A nanobody against an Anaerococcus Asp23/Gls24 protein

The target was an Asp23/Gls24 family envelope stress response protein from Anaerococcus, or possibly one domain of it. The site in question was a largely helical surface with adjoining loops, and the binder was a nanobody of 114 residues.

Target sequence: MSGSFINGSVKIADEILDQIAVAAASDVYGVYCEDNQDKSFRLHKRNSKSKVKKHGENLHFTLDVNFDRNINVRKTVKKIQENVKNIVENMTGISVTRVDVNVGNLEI

Starting nanobody: QVQLVESGGGLVQAGGSLRLSCAASGSSRINGLWGWYRQAPGKQRELVAAIFPSGTTIYADSVKGRFTLSRDNAKNTVYLQMNSLKPEDTAVYYCNVARRDSYWGQGTQVTVSS

In silico complex, binder last:
């Protein structure tokens, strides 16, 4: 693992990190986030579907997603967390230590 | 197993254009996150552009407006159109596909002279 990326390179903007996280979550079977195709799924306006925060040298994400009906909530949340962590770390080299998932069309 | 082959690199003068290609070889269909990264000598590898299964693209700020990433699903290939090239774009460019496993190409050299 050559994960040492501390050399003064241009930092990836939070907006880009959020776009990566949303895409990674949406890639999980049965998961969707608001996009330009299906705005009717949302009853509320949202400013962002992903909020990244830096915590020391690590990243924390909070994601707002929706699930298809009859999907296993616990397993699907786990898959989102794993996929976001893996993809963001692979693309950026920055460690992801927390991914919080809010499911907008279900009560958890 | 998936093998990625980059092509299209070369020497170009500043202001010029190059089109990079990355093709997945073998019989496997790739449904994942395709990305282009670059690494200049002595520097860390950085993300240049990525395209998601949905078709959504993202770009590093340093290339936004100059580089365009596209995908040809029939050929299992992604392209990076690089316009208005600058000397600071000089690097080895790597193709990556990520989903469960991460696959990297061998890299193609892009050199931009002034």
């Amino acid at each position: 693992m050559s994960g040492s990326f501390i050399n003064g390179s241009v930092k990836i903007a939070d907006e880009i990190l959020d776009q990566i996280a949303v895409a990674a979550a949406s890639d999980v079977y049965g998961v969707y986030c608001e996009d330009n195709q299906d705005k009717s799924f949302r009853l509320h306006k949202r400013n962002s579907k992903s909020k990244v925060k830096k915590h020391g040298e690590n990243l924390h994400f909070t994601l707002d997603v929706n699930f298809d009906r009859n999907i296993n909530v616990r397993k699907t949340v786990k898959k989102i967390q794993e996929n976001v962590k893996n993809i963001v770390e692979n693309m950026t080299g920055i460690s992801v230590t927390r991914v919080d998932v809010n499911v907008g069309n279900l009560e958890i | 197993q998936v093998q990625l082959v980059e092509s299209g690199g070369g020497l170009v003068q500043a202001g010029g254009s190059l089109r990079l290609s990355c093709a997945a070889s073998g019989s496997s269909r790739i449904n994942g996150l395709w990305g282009w990264y670059r690494q200049a000598p002595g520097k860390q590898r950085e993300l240049v552009a990525a395209i998601f299964p949905s078709g959504t693209t993202i770009y590093a700020d340093s290339v936004k407006g100059r580089f365009t990433l596209s995908r040809d699903n029939a050929k299992n290939t992604v392209y990076l159109q690089m316009n208005s090239l600058k000397p600071e774009d000089t690097a080895v460019y790597y193709c990556n596909v990520a989903r469960r496993d991460s696959y990297w190409g061998q890299g193609t050299q892009v050199t931009v002279s002034s």

Numbering ran sequentially along each chain, without an antibody scheme. All structures were modeled, and the effects on binding were estimates that no experiment had tested. Each step changed the incumbent, the best nanobody so far, and was compared with it. The starting design had no reliable pose on the target.

The first step, F to Y at position 52 in CDR2, was predicted to impair binding. Tyrosine added a hydroxyl to the ring, but neither version settled into a credible pose, so no contact could explain the decline. The starting design remained the incumbent.

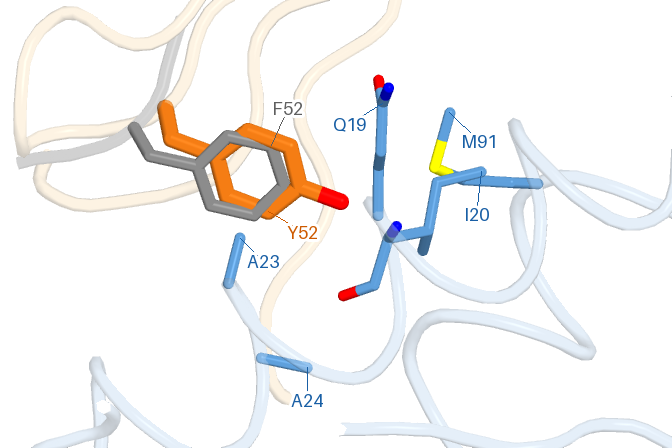
F to Y at position 52 near target I20, A23, A24 and M91, with the old side chain gray, the new one orange and target residues blue. These views use one predicted model apiece and draw its polar contacts as dashes; the text follows the consensus of the predictions, so the two can differ.

Y to W at position 59 in CDR2, with S to G at position 102 in CDR3, left predicted binding about the same. The larger ring only grazed target I16 and L43, and the glycine made no lasting contact. Neither change was kept.

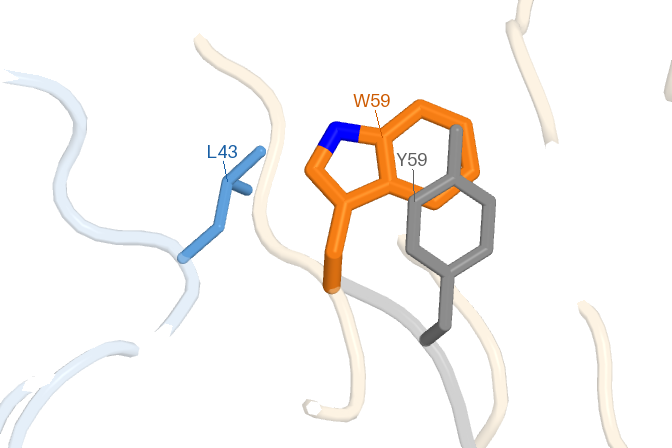
Y to W at position 59, with target L43.

P to T at position 53 and I to V at position 58, both in CDR2, also made little predicted difference. One freed the backbone and the other shortened a hydrophobic side chain, but the pose stayed uncertain and both were dropped.

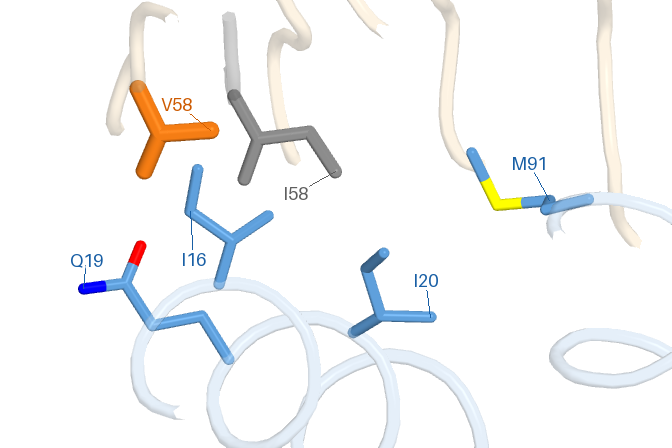
I to V at position 58, with target I16, Q19, I20 and M91.

S to R at position 54 in CDR2, together with R to G at position 100 in CDR3, was predicted to improve binding. A defined pose emerged, in which R54 lay against target D27 and hydrogen-bonded to it through its own backbone. G100 had no steady partner. A positive side chain may have suited the acidic D27, or removing the bulky R100 may have eased the approach, and the step could not separate these effects. This design became the incumbent.

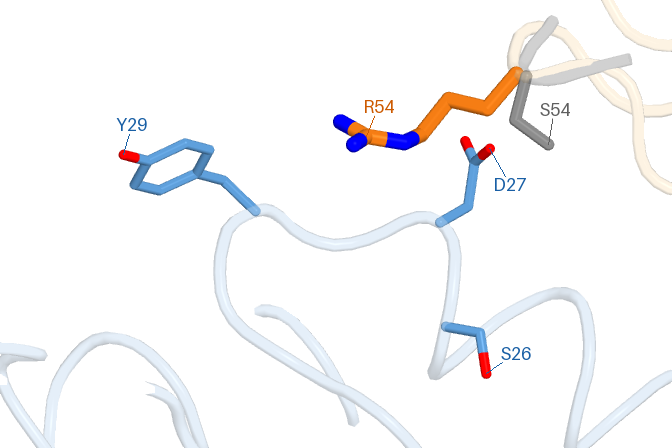
S to R at position 54 beside target S26, D27 and Y29, with the old binder laid onto the new pose.

R to Y at position 54 and I to N at position 58 were predicted to impair binding severely. R54 had engaged target D27, and I58 had rested on target Q19 and I20. With the charge gone from one position and a polar amide at the other, the pose became unreliable. Either loss could have been responsible, and both changes were rejected.

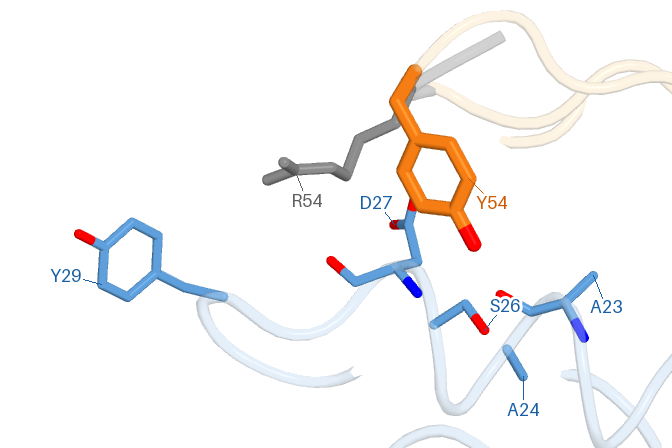
R to Y at position 54 near target S26, D27 and Y29, with the variant laid onto the earlier pose.

Pairing P to Q at position 53 with R to H at position 54 was likewise predicted to impair binding greatly. P53 had only brushed target D27, but its ring may have shaped the loop that presented R54. Histidine was shorter than arginine and usually uncharged. No dependable pose survived, and the incumbent stood.

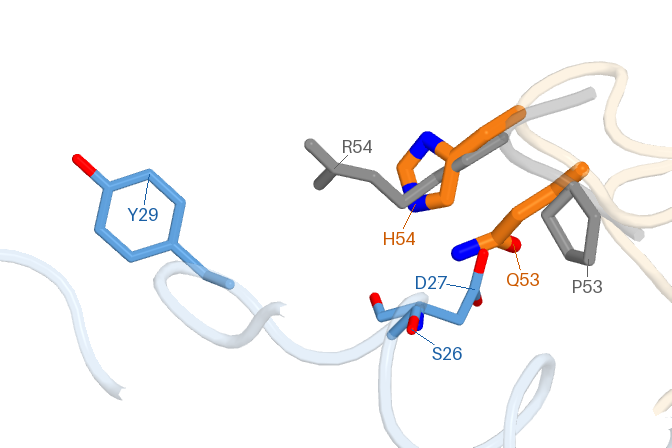
P to Q at position 53 and R to H at position 54 near target S26, D27 and Y29, with the variant laid onto the earlier pose.

L to V at position 33 in CDR1 was predicted to improve binding greatly. Both side chains packed against the hydrophobic target pair I87 and M91, and the differences appeared elsewhere. In the nanobody framework, Y37 now met target V10, Q44 met target K11, and R45 formed a backbone-to-backbone hydrogen bond with that lysine, although R54 lost its hydrogen bond to target D27. The shorter side chain probably let the nanobody seat itself so that its framework reached the target loop. The V33 design became the incumbent.

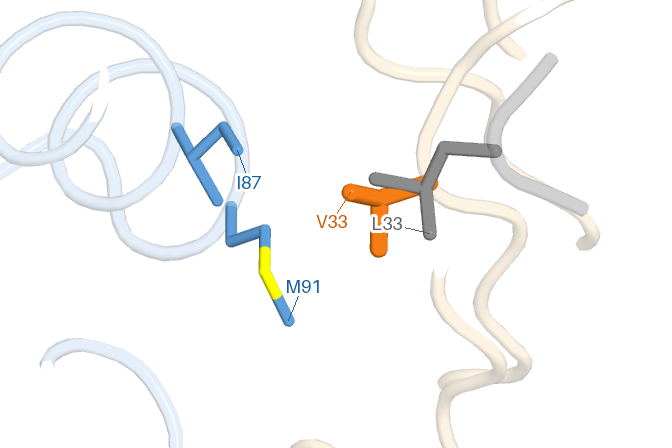
L to V at position 33, with target I87 and M91.

Y to V at position 59 and A to R at position 98 in CDR3 brought a large predicted impairment. Valine gave up a faint contact with target I16, while arginine lay against target N90 as alanine had. However, V33 lost target M91, S102 lost target N90, and the R45 backbone bond broke. The long arginine may have wedged the surfaces apart, though it was not tested alone. The pair was discarded.

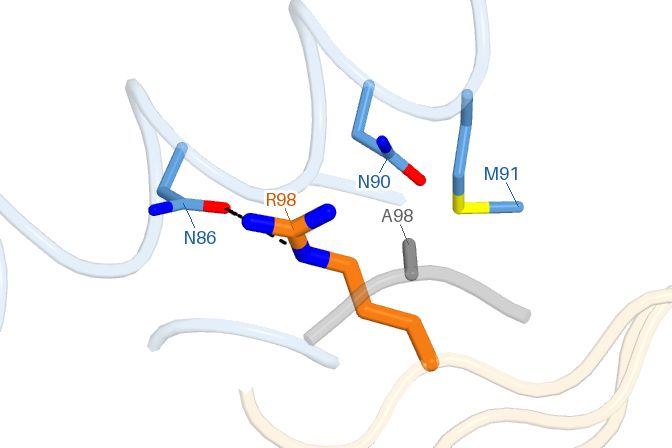
A to R at position 98, with target N86, N90 and M91.

F to M at position 52, with D to W at position 101 in CDR3, left predicted binding essentially unchanged. F52 had covered target I20, A23, A24 and I87. Methionine kept the last three and reached target D27, whereas W101 lost the aspartate's slight contact with target N90. The pose shifted: R54 and G55 made backbone hydrogen bonds to target D27 and L47 met target L43, but Y37 and Q44 lost contacts. These exchanges apparently balanced, and the incumbent was retained.

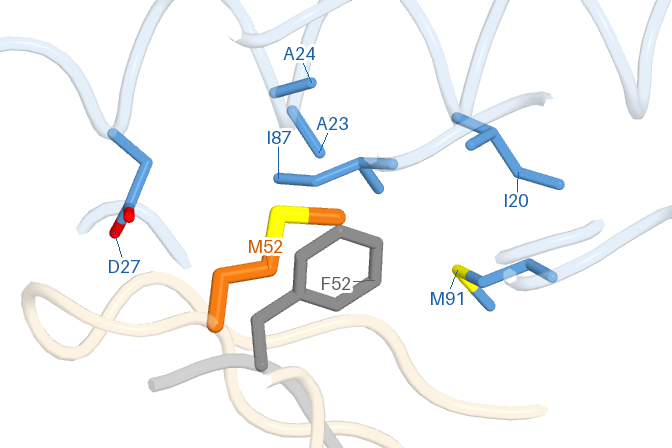
F to M at position 52, with target I20, A23, A24, D27, I87 and M91.

On its own, F to A at position 52 was predicted to impair binding drastically. The ring had bridged a nonpolar patch running from target I20 to I87, which a methyl group could hardly span, and the pose was no longer credible. This isolated change pointed to F52 as an anchor, and it stayed.

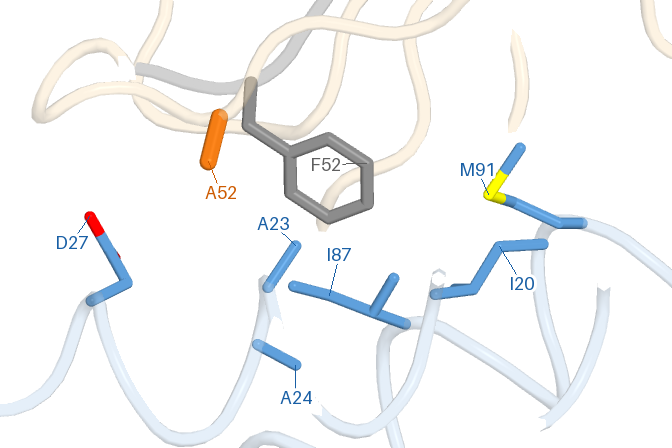
F to A at position 52, with target I20, A23, A24, D27, I87 and M91.

A to S at position 98 had little predicted effect. Packing against target N90 dwindled to a light touch, and the hydroxyl gained no evident partner. A small polar residue seemed tolerable here, but alanine was kept.

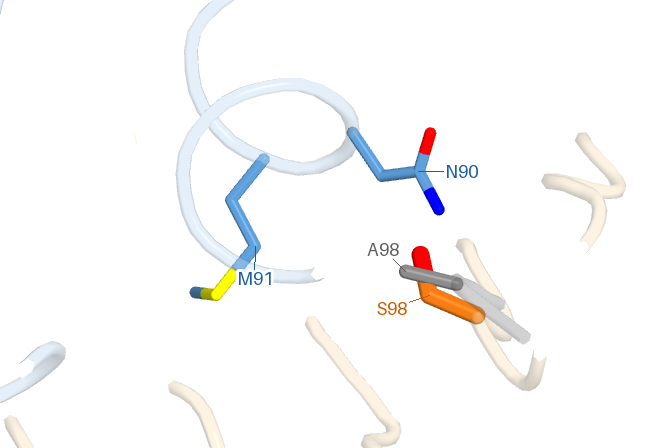
A to S at position 98, with target N90 and M91.

The combination of V to P at position 33 and D to H at position 101 was predicted to improve binding. Proline preserved the packing on target I87 and M91, and histidine, like aspartate, only skimmed target N90. Nanobody F52 and A98 both gained contact with target M91. A compact, rigid proline may have let its neighbors close around that methionine, but removing the charge at position 101 could also have helped. Both changes entered the incumbent.

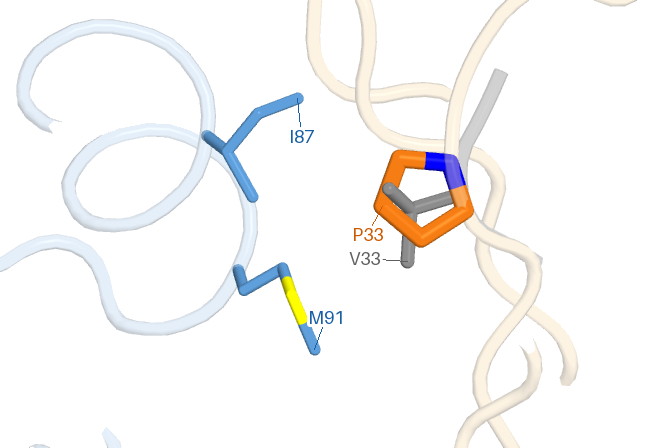
V to P at position 33, with target I87 and M91.

F to S at position 52 and G to E at position 100 were predicted to impair binding sharply, and no reliable pose remained. Serine removed the ring from the nonpolar patch, while glutamate put bulk and charge where the G100 backbone had by now hydrogen-bonded to target N86. The earlier alanine result suggested that the first change could have sufficed. Neither was adopted.

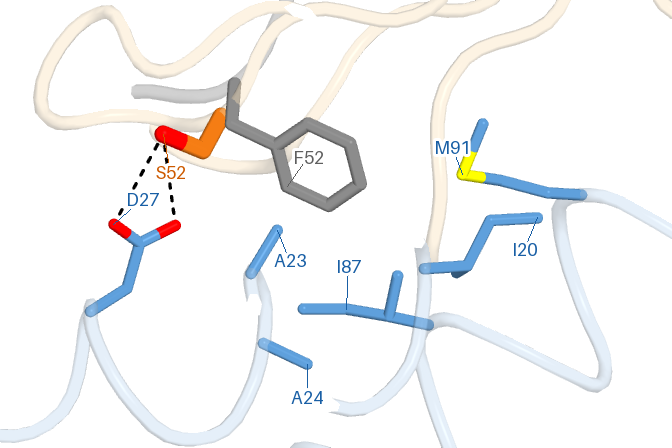
F to S at position 52, with target I20, A23, A24, D27, I87 and M91.

A large predicted impairment followed P to D at position 53 and I to Q at position 58. Proline had packed against target D27, and aspartate set a second negative charge beside it. Glutamine hydrogen-bonded to target Q19 but abandoned isoleucine's contacts with target I16 and I20. F52 also lost target A24, and T56 lost target A23. The new bond apparently could not offset repulsion and lost packing, so the incumbent held.

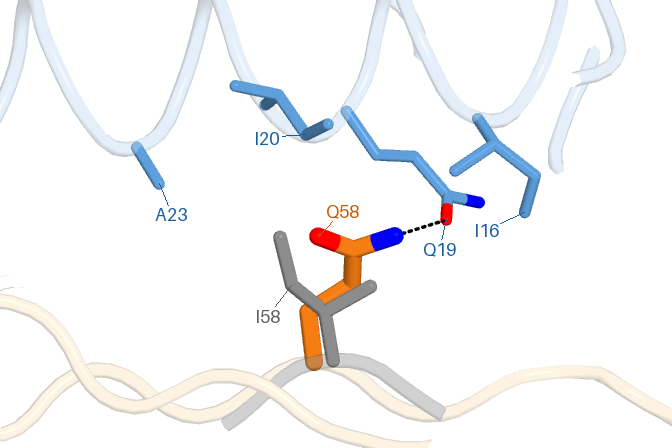
I to Q at position 58, with target I16, Q19, I20 and A23.

P to S at position 33, with R to F at position 99 in CDR3, was predicted to impair binding heavily. Serine scarcely reached target I87 and no longer met M91, and phenylalanine could not replace arginine's hydrogen bond to target N83. Y37, F52 and A98 each lost a contact as well, suggesting a wider loosening. The variant was set aside.

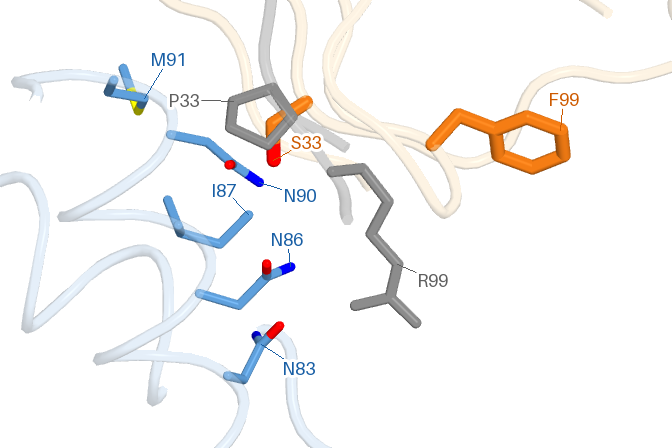
P to S at position 33 and R to F at position 99, with target N83, N86, I87, N90 and M91.

F to G at position 52 and R to T at position 54 were predicted to impair binding substantially. Both the ring's broad packing and arginine's hold on target D27 and the S26 backbone disappeared. The nanobody took a different pose, with G52 merely grazing target M91 and T54 grazing target N90. The incumbent was unchanged.

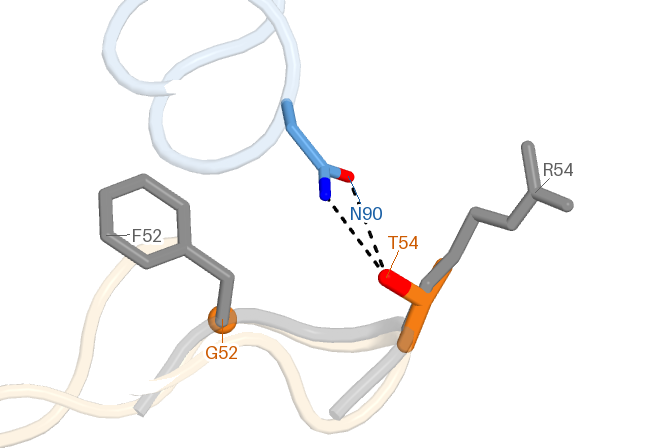
F to G at position 52 and R to T at position 54 near target N90, with the old binder laid onto the new pose.

For F to H at position 52 with I to L at position 58, the prediction was again severely impaired binding, with no trustworthy pose. Histidine's polar ring may have suited the nonpolar patch poorly, or leucine's different branching may have spoiled the fit against target I16, Q19 and I20. Neither change was carried forward.

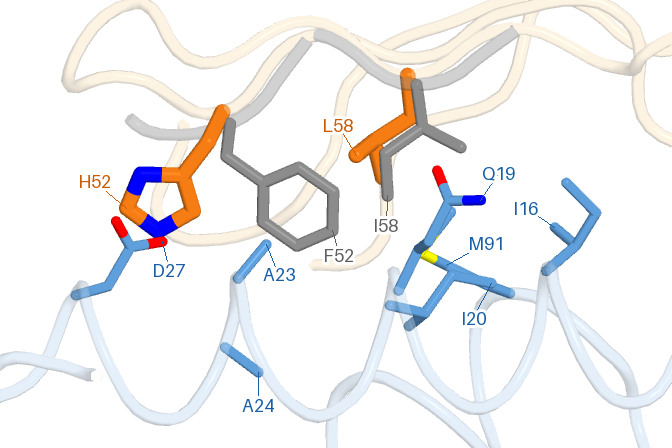
F to H at position 52 and I to L at position 58 near target I16, Q19, I20, A23, A24 and M91, with the variant laid onto the earlier pose.

P to Q at position 33 and T to V at position 56 in CDR2 were predicted to impair binding greatly. Valine kept threonine's contact with target A23, but glutamine retained only M91 of the target's I87 and M91 pair. The R45 backbone bond vanished, as did the packing of L47 on target I12 and F52 on target A24. The longer, polar residue at 33 seemed the likelier cause, and the pair was rejected.

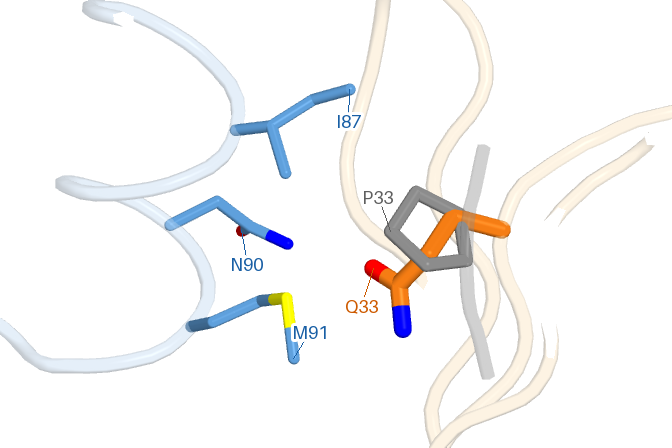
P to Q at position 33, with target I87, N90 and M91.

F to L at position 52 with G to L at position 100 also gave a large predicted impairment. L52 kept target A23, A24 and I87 but lost I20 and M91, and L100 lost the backbone bond to target N86. In the shifted pose, A50 gained target M91 and R54 traded the target's S26 backbone for that of D27, while P53 and I58 each lost a contact. Since methionine had been tolerated with similar coverage, the bulk at position 100 may have shared the blame. The incumbent stood.

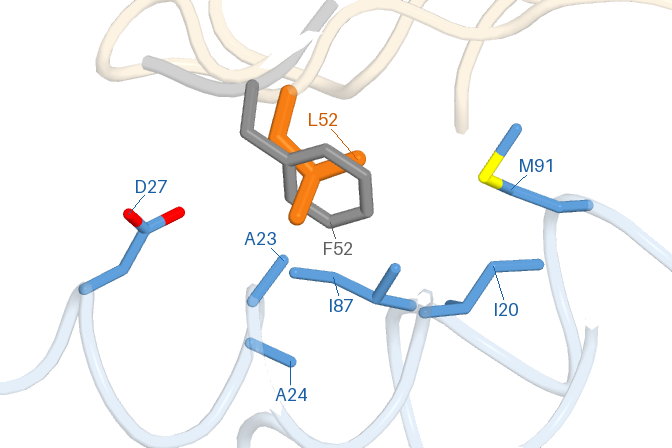
F to L at position 52, with target I20, A23, A24, D27, I87 and M91.

The best design overall therefore carried P33, R54, G100 and H101. It had a confidently modeled interface and was predicted to bind far better than the start.

Final nanobody: QVQLVESGGGLVQAGGSLRLSCAASGSSRINGPWGWYRQAPGKQRELVAAIFPRGTTIYADSVKGRFTLSRDNAKNTVYLQMNSLKPEDTAVYYCNVARGHSYWGQGTQVTVSS

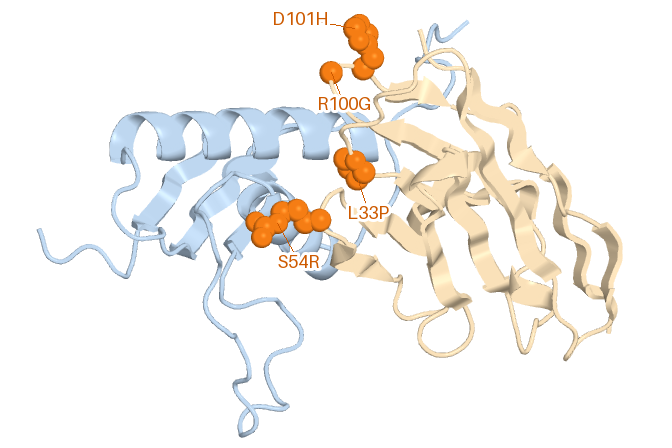
The final complex, with the target pale blue, the binder pale orange and side chains that differ from the start as orange spheres.

The predictions favored a binder that covered the target's nonpolar helical surface closely. They favored a large hydrophobic residue at position 52 over target I20, A23, A24, I87 and M91, with phenylalanine retained and methionine tolerated in one pairing. Position 33 called for a compact nonpolar residue, proline or valine, against target I87 and M91. Isoleucine at 58 covered target I16 and I20, and a small residue suited position 98.

Around this core, the preferred designs had P53 and R54 at target D27, R99 bonded to target N83, and the G100 backbone bonded to target N86, though these preferences rested on paired changes. Framework Y37, Q44, R45 and L47 extended the interface to target V10, K11 and I12, while a like-charge approach between nanobody D61 and target E15 went unexplored. The predictions argued against small or polar residues at 52, polar ones at 33 and 58, bulk at 98 and 100, and negative charge beside target D27.